# Nanobody edits against a DUF2591 domain-containing protein

The target is a DUF2591 domain-containing protein: MEDRELLELAAKASRQERSPAGDLWSNERGMLWNPLDDDGDALRLAIRLRLWLHVEEYSASARRAGGAWIGCEARLHGGIKAATRRAIVRAAAAIGKEM

The starting nanobody, numbered sequentially like the target: QVQLVQSGGGLVQAGGSLRLSCAASVRISSISILGWYRQAPGKQRELVADIFRDGGTDYADSGKGRFTISRDNAKNTVYLQMNRLKPEDTAVYYCHAVVLGRRFIQAWGQGTQVTVSS

Folding the sequences together gives this model.
Amino acid sequence: MEDRELLELAAKASRQERSPAGDLWSNERGMLWNPLDDDGDALRLAIRLRLWLHVEEYSASARRAGGAWIGCEARLHGGIKAATRRAIVRAAAAIGKEM
Amino acid sequence: QVQLVQSGGGLVQAGGSLRLSCAASVRISSISILGWYRQAPGKQRELVADIFRDGGTDYADSGKGRFTISRDNAKNTVYLQMNRLKPEDTAVYYCHAVVLGRRFIQAWGQGTQVTVSS
Repeated sequence: MEDRELLELAAKASRQERSPAGDLWSNERGMLWNPLDDDGDALRLAIRLRLWLHVEEYSASARRAGGAWIGCEARLHGGIKAATRRAIVRAAAAIGKEM
Repeated sequence: QVQLVQSGGGLVQAGGSLRLSCAASVRISSISILGWYRQAPGKQRELVADIFRDGGTDYADSGKGRFTISRDNAKNTVYLQMNRLKPEDTAVYYCHAVVLGRRFIQAWGQGTQVTVSS
């Protein structure tokens, strides 16, 4: 799944705001919303959806309440911080896909 | 590769108890998250309980107070004790393991039927 599709599904799940032009928007940062790149956007997404996180040295996973764990490997995503953001976004996207 | 082999389950009257077992092919002390999930006919698979490497647990609301997840490292086995069973608990139960190493690995047990008659 491409990152744009992942972000759209995550945004659907969290009812993410949009600019008047239709872009996914972070009111907190006053700029484009991207939880794959921004720690704050990722943390706010996880909080809004009440995600569970389990982070280890080399991989991280996330899930919704009652759902299955979705994991990301640090080696495939530019380190543990990026892998953690991606696990959050993937778990959020899974919620959005079911909506 | 992690293999999980389940035992237990079966038919029980409402109000009864069952204990599900799941034996792992690797030391369960090396597994980051062990859990039990269930799937009733026509429904999606849902979490029942997780147990973490540090001993912490999380229970879904549907079984909270009635179900207990535990593990025995010496026997390399994780358990689900289910008390005061209801017909709504009828489902196929699956154990699940997550290893958070350099690779993300997960495995599912083969499933065991639990049927609770009224």

All structures and binding outcomes here are predictions from modeled interfaces, not measurements.

## Around target W69 and Y58

What happens when the binder takes F52Y and R102E together? F52 in CDR2 packs on target W69, and R102 in CDR3 rests against target Y58. The pair is predicted to diminish binding. Both contacts survive and Y52 also reaches target H54, so the contacts leave the result unexplained. E102 may be a poor match for a surface that includes target E56 and E73.

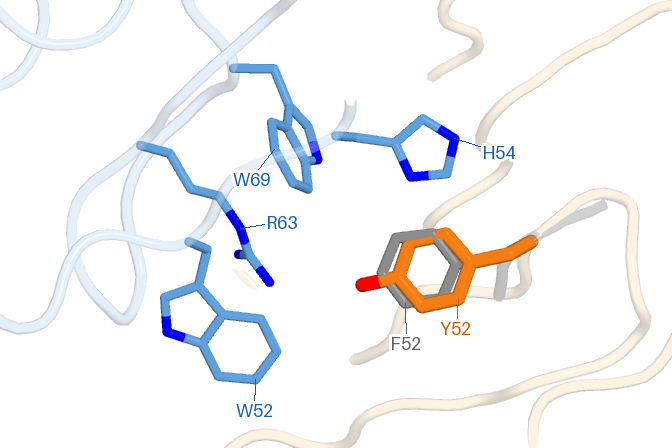
F52Y beside target W52, H54, R63 and W69, with the old side chain gray, the new one orange and target residues blue. Here and below, any dashes link polar atoms that lie close in one sampled model; the text counts only contacts that most of the models share.

How about pairing D58V with R102H? Binder D58 in CDR2 packs on target W52 and forms a salt bridge with target R63, while R102 lies on target Y58. Predicted binding is essentially unchanged, and the starting design remains the running best. V58 has no steady contact, and binder D50 loses its hydrogen bond to target W69. H102 stays on target Y58 and adds a backbone hydrogen bond to target R75, which may offset those losses.

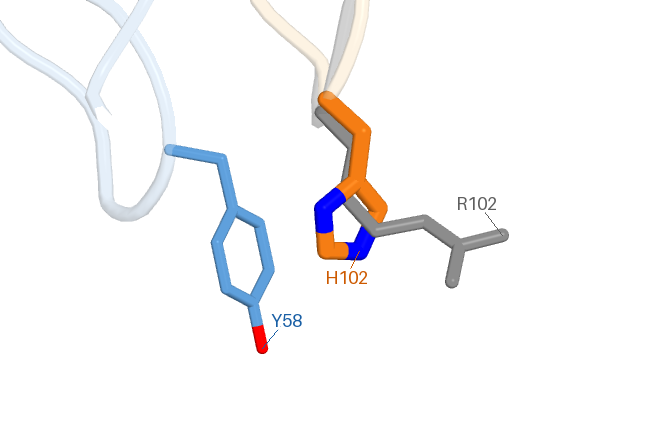
R102H beside target Y58.

What do V98L and I105E do in CDR3? Binder V98 sits against target W69, whereas I105 has no lasting contact. This mutant is predicted to destabilize the complex. L98 still meets target W69, and E105 stays clear. Binder S32 and L100 gain hydrogen bonds, but framework Y37 loses its bond to the backbone of target G67, perhaps because the larger leucine shifts the fit.

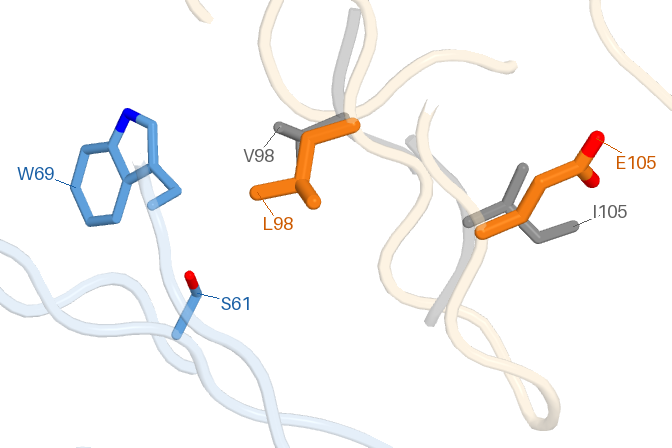
V98L and I105E near target S61 and W69.

How does the binder respond to V98I with G101T? V98 touches target W69, and the backbone of G101 hydrogen-bonds to target S59. Together the edits are predicted to diminish binding sharply. No reliable pose emerges, so the cause is uncertain: isoleucine might crowd the target's tryptophan, or threonine might prevent a loop shape that glycine allows.

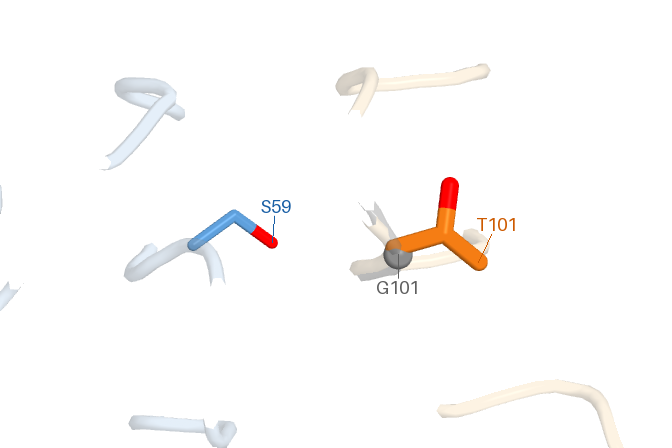
G101T beside target S59.

What follows from I33L and F52M? Binder I33 in CDR1 contacts target H54 and W69, and F52 also leans on that tryptophan. The combination is predicted to destabilize the complex severely, and the mutant cannot be placed with confidence. Both replacements are hydrophobic, which suggests that shape matters here too, though neither edit can be blamed individually.

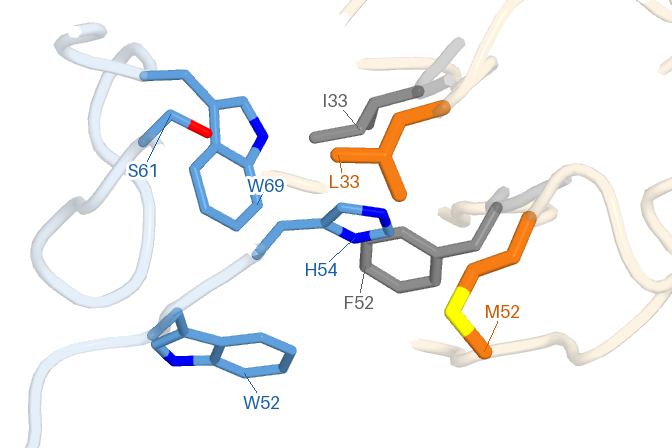
I33L and F52M near target W52, H54, S61 and W69.

## Target R63 and the neighboring strands

What does the single edit D50E do? Binder D50 in CDR2 forms a salt bridge with target R63 and a hydrogen bond with target W69. The edit is predicted to boost binding, and this mutant becomes the running best. E50 keeps the same partners. Its extra methylene probably lets the carboxylate reach them with better geometry.

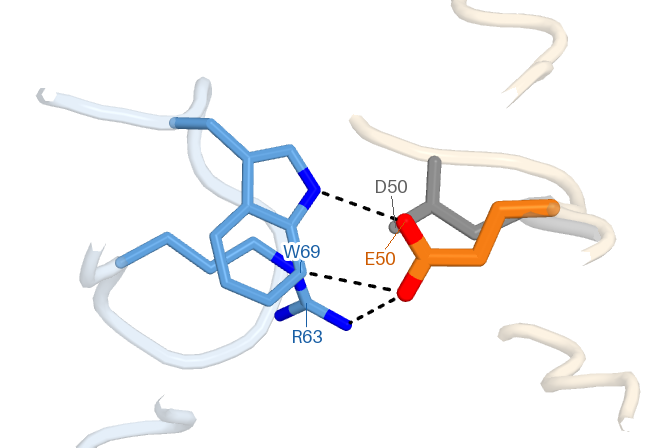
D50E beside target R63 and W69.

With E50 in place, what is the effect of L100G? Binder L100 in CDR3 packs against target H54 and E56. Removing its side chain is predicted to diminish binding greatly. G100 only grazes target E56 and S59, and binder F52 loses the contact it has with target H54 in the running best. A new hydrogen bond from binder S32 to target E56 apparently cannot make up for the empty space and looser loop.

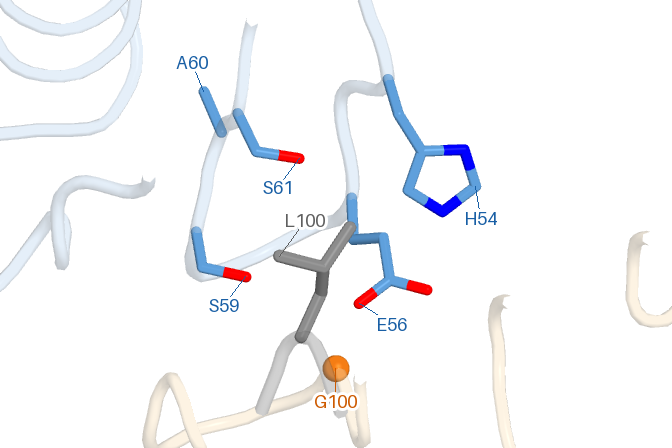
L100G near target H54, E56, S59, A60 and S61.

How do F52S and F104V fare? Binder F52 covers target H54 and W69. F104 in CDR3 lies on target G71 and E73, with a backbone hydrogen bond to the latter. The two edits are predicted to destabilize the complex. V104 preserves those contacts, and binder L100 and Q106 gain some, but S52 merely brushes target H54 and framework Y37 stops packing on target G67. Losing the ring at binder position 52 is the likelier cost.

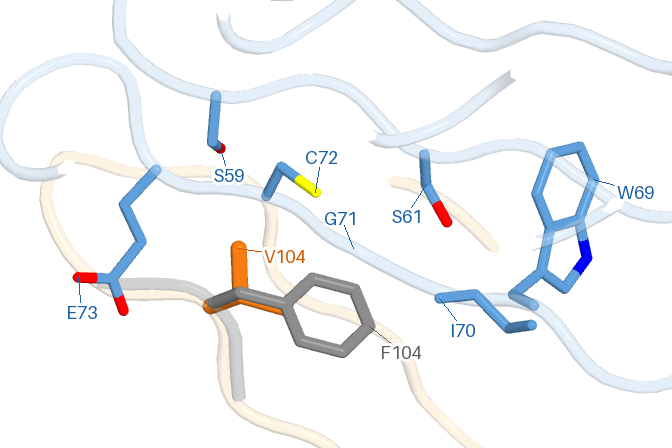
F104V near target S59, S61, W69, G71 and E73.

What comes of E50W? Binder E50 holds the salt bridge to target R63 and the hydrogen bond to target W69. Tryptophan here is predicted to destabilize the complex markedly. W50 packs against target W52, R63 and W69 but makes neither polar interaction, suggesting that bulk cannot replace a well-placed negative charge.

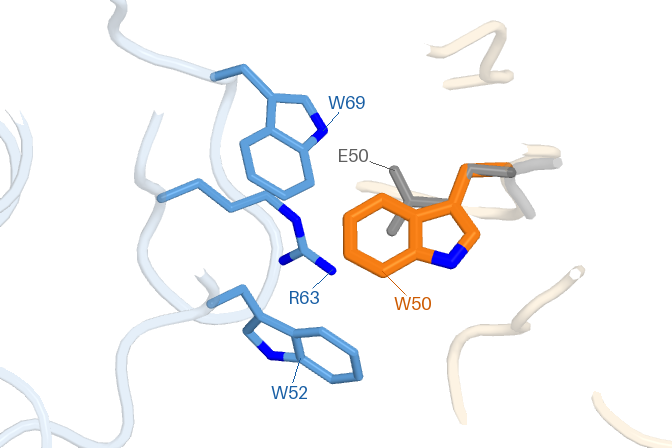
E50W beside target W52, R63 and W69.

And what about L100K? The binder's leucine rests on target H54 and E56. The swap is predicted to diminish binding. K100 keeps that packing and hydrogen-bonds to target H54 and S61, but forms no salt bridge with target E56, and binder G101 loses its bond to target S59. The new contacts may not repay the cost of partly burying a charge.

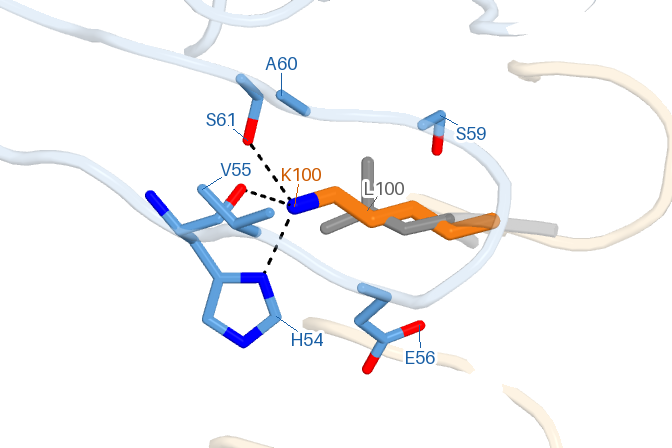
L100K near target H54, E56, S59 and S61.

## The target strand from W69 to E73

What changes with F104L and Q106M? Binder F104 contacts target G71 and E73, while Q106, also in CDR3, only skims target W69. The pair is predicted to stabilize the complex, and both edits join E50 in the running best. L104 retains the packing and the backbone bond. M106 settles on target W69 and I70, while binder S32 bonds to target E56 and L100 reaches target S59. Methionine's added nonpolar contact is a plausible reason, although neither edit is tested alone.

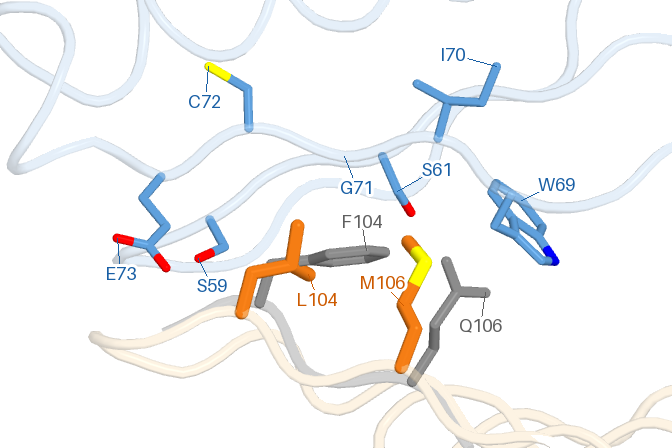
F104L and Q106M near target W69, I70, G71 and E73.

What is the result of combining E50Q with F52Y? Binder E50 bonds to target R63 and W69, and F52 packs on target H54 and W69. This mutant is predicted to diminish binding steeply and yields no trustworthy pose. Glutamine has glutamate's length without its charge, so a lost salt bridge is a reasonable suspect, but the tyrosine may contribute.

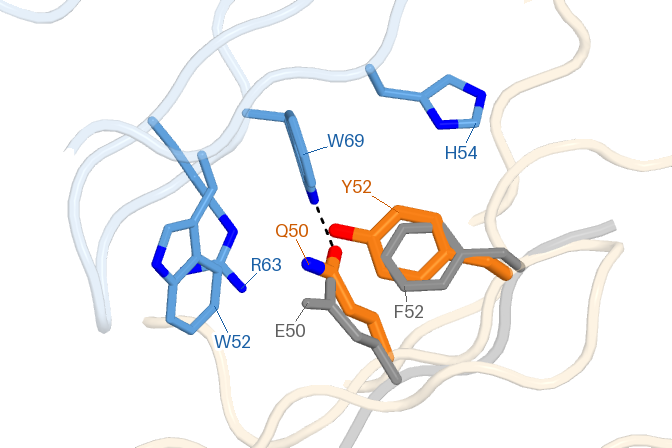
E50Q and F52Y near target W52, H54, R63 and W69.

How does F52Y behave alongside L104M? Binder F52 spans target H54 and W69, and L104 sits on target G71 and E73. These edits are predicted to destabilize the complex. M104 keeps leucine's contacts and binder E50 gains packing on target W69, but Y52 comes away from that tryptophan, and framework W108 leaves target A68. Every mutant carrying F52Y falls behind, which hints that the hydroxyl fits poorly, though it always comes with another edit.

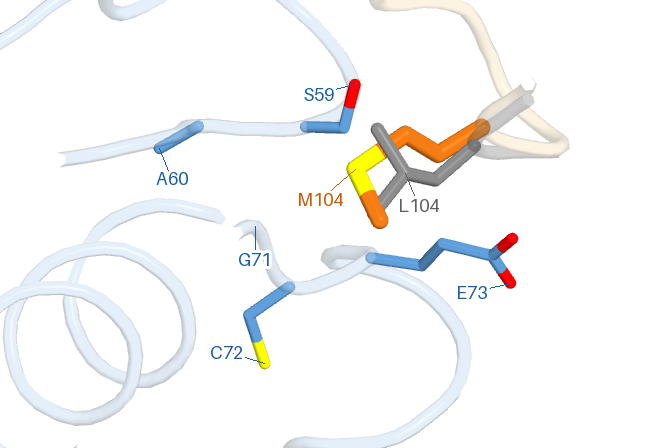
L104M near target S59, G71, C72 and E73.

## CDR1 and the edges of the interface

What does I33T do by itself? Binder I33 is tucked against target H54 and W69. The edit is predicted to diminish binding drastically, with no dependable pose to inspect. Threonine is smaller and more polar, and might weaken the packing in this background, but the cause remains uncertain.

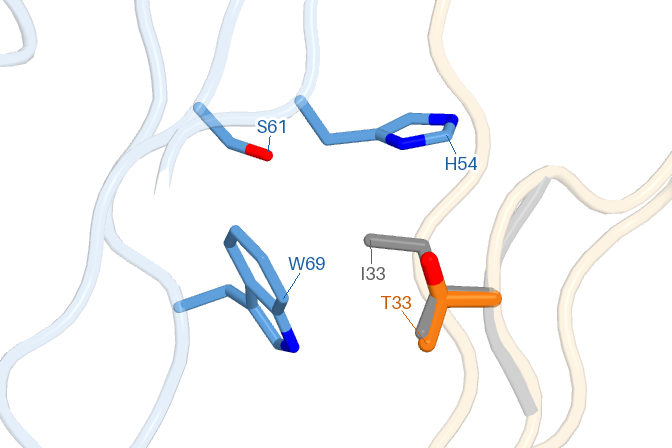
I33T, laid onto the earlier design's pose, near target H54, S61 and W69.

What happens when D58V is paired with R102G? Binder D58 contacts target W52 and R63. R102 now packs on and hydrogen-bonds to target Y58, and its backbone bonds to target R75. The mutant is predicted to destabilize the complex substantially. V58 keeps only the packing on target W52, G102 scarcely reaches target E73 and R75, and binder S32 loses its bond to target E56. Since D58V is tolerated alongside histidine, the missing side chain at 102 looks more costly, although the backgrounds differ.

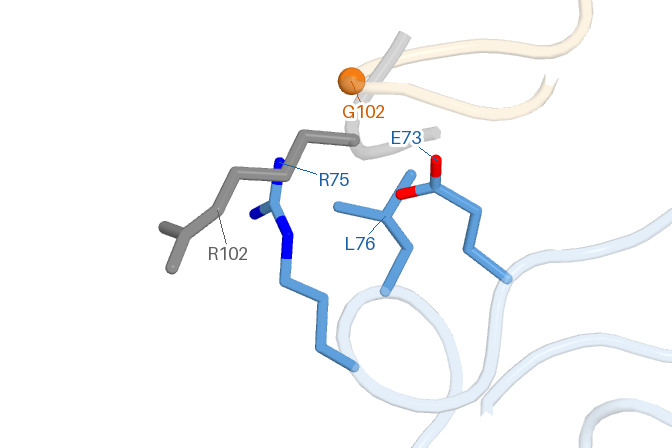
R102G, with the old binder laid onto the new pose, near target E73, R75 and L76.

How does I33T fare together with G56I? Binder I33 packs on target H54 and W69, while G56 in CDR2 has no regular contact. The combination is predicted to boost binding and becomes the running best. T33 hydrogen-bonds to target H54 and still packs on target W69, though binder S32 loses its bond to target E56. I56 makes no steady contact, yet it is the only difference from the mutant with I33T alone. It may shape CDR2 in a way that accommodates threonine, but the contacts do not show how.

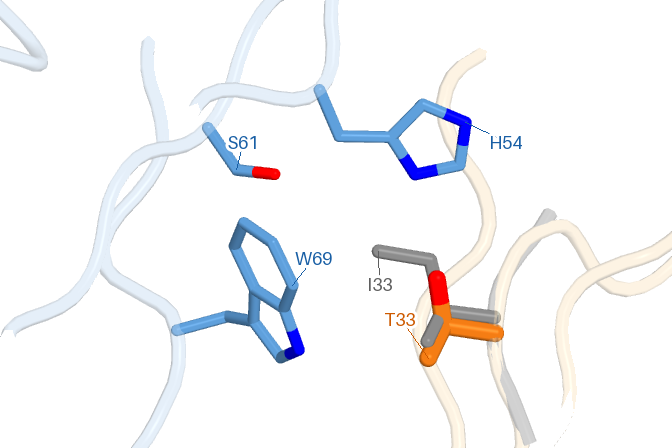
I33T beside target H54, S61 and W69.

## What the target wants from a binder

The best design overall carries I33T, D50E, G56I, F104L and Q106M. It has a confidently modeled interface and is predicted to boost binding greatly over the start.

Its sequence is: QVQLVQSGGGLVQAGGSLRLSCAASVRISSISTLGWYRQAPGKQRELVAEIFRDGITDYADSGKGRFTISRDNAKNTVYLQMNRLKPEDTAVYYCHAVVLGRRLIMAWGQGTQVTVSS

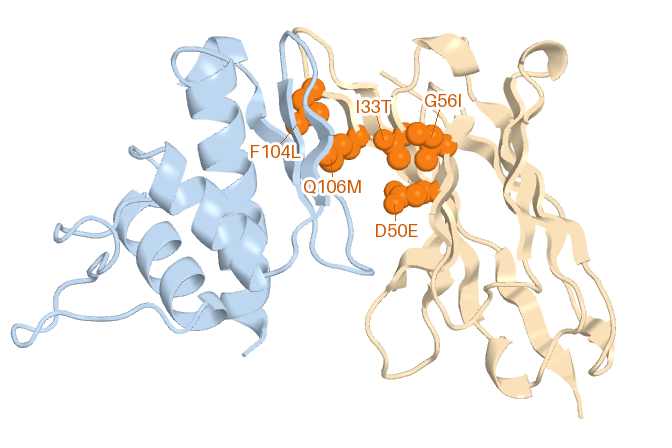
The final complex, with the target pale blue, the binder pale orange and side chains that differ from the start as orange spheres.

The predictions favor a close-fitting, mostly nonpolar surround for target W69, built from binder F52, V98, M106 and residue 33. Threonine at 33 is favored only together with I56. Binder position 50 does best as glutamate, bonding to target R63 and W69, with D58 supplying a second salt bridge that seems less essential.

In CDR3, the predictions favor leucine at 100 against target H54 and E56, glycine at 101, and arginine or perhaps histidine at 102 against target Y58. Position 104 keeps its backbone bond to target E73 with every hydrophobic side chain tried, and leucine is the one retained. Binder Y37 and L47 hold the target's G66–A68 loop and R53 pairs with target E56, though none of the three is varied.

The clearest things to avoid in these predictions are tryptophan at binder position 50, glycine or lysine at 100, and I33T alone. Paired edits also argue, less firmly, against glutamine at 50, replacing F52, enlarging V98, threonine at 101, and glycine or glutamate at 102.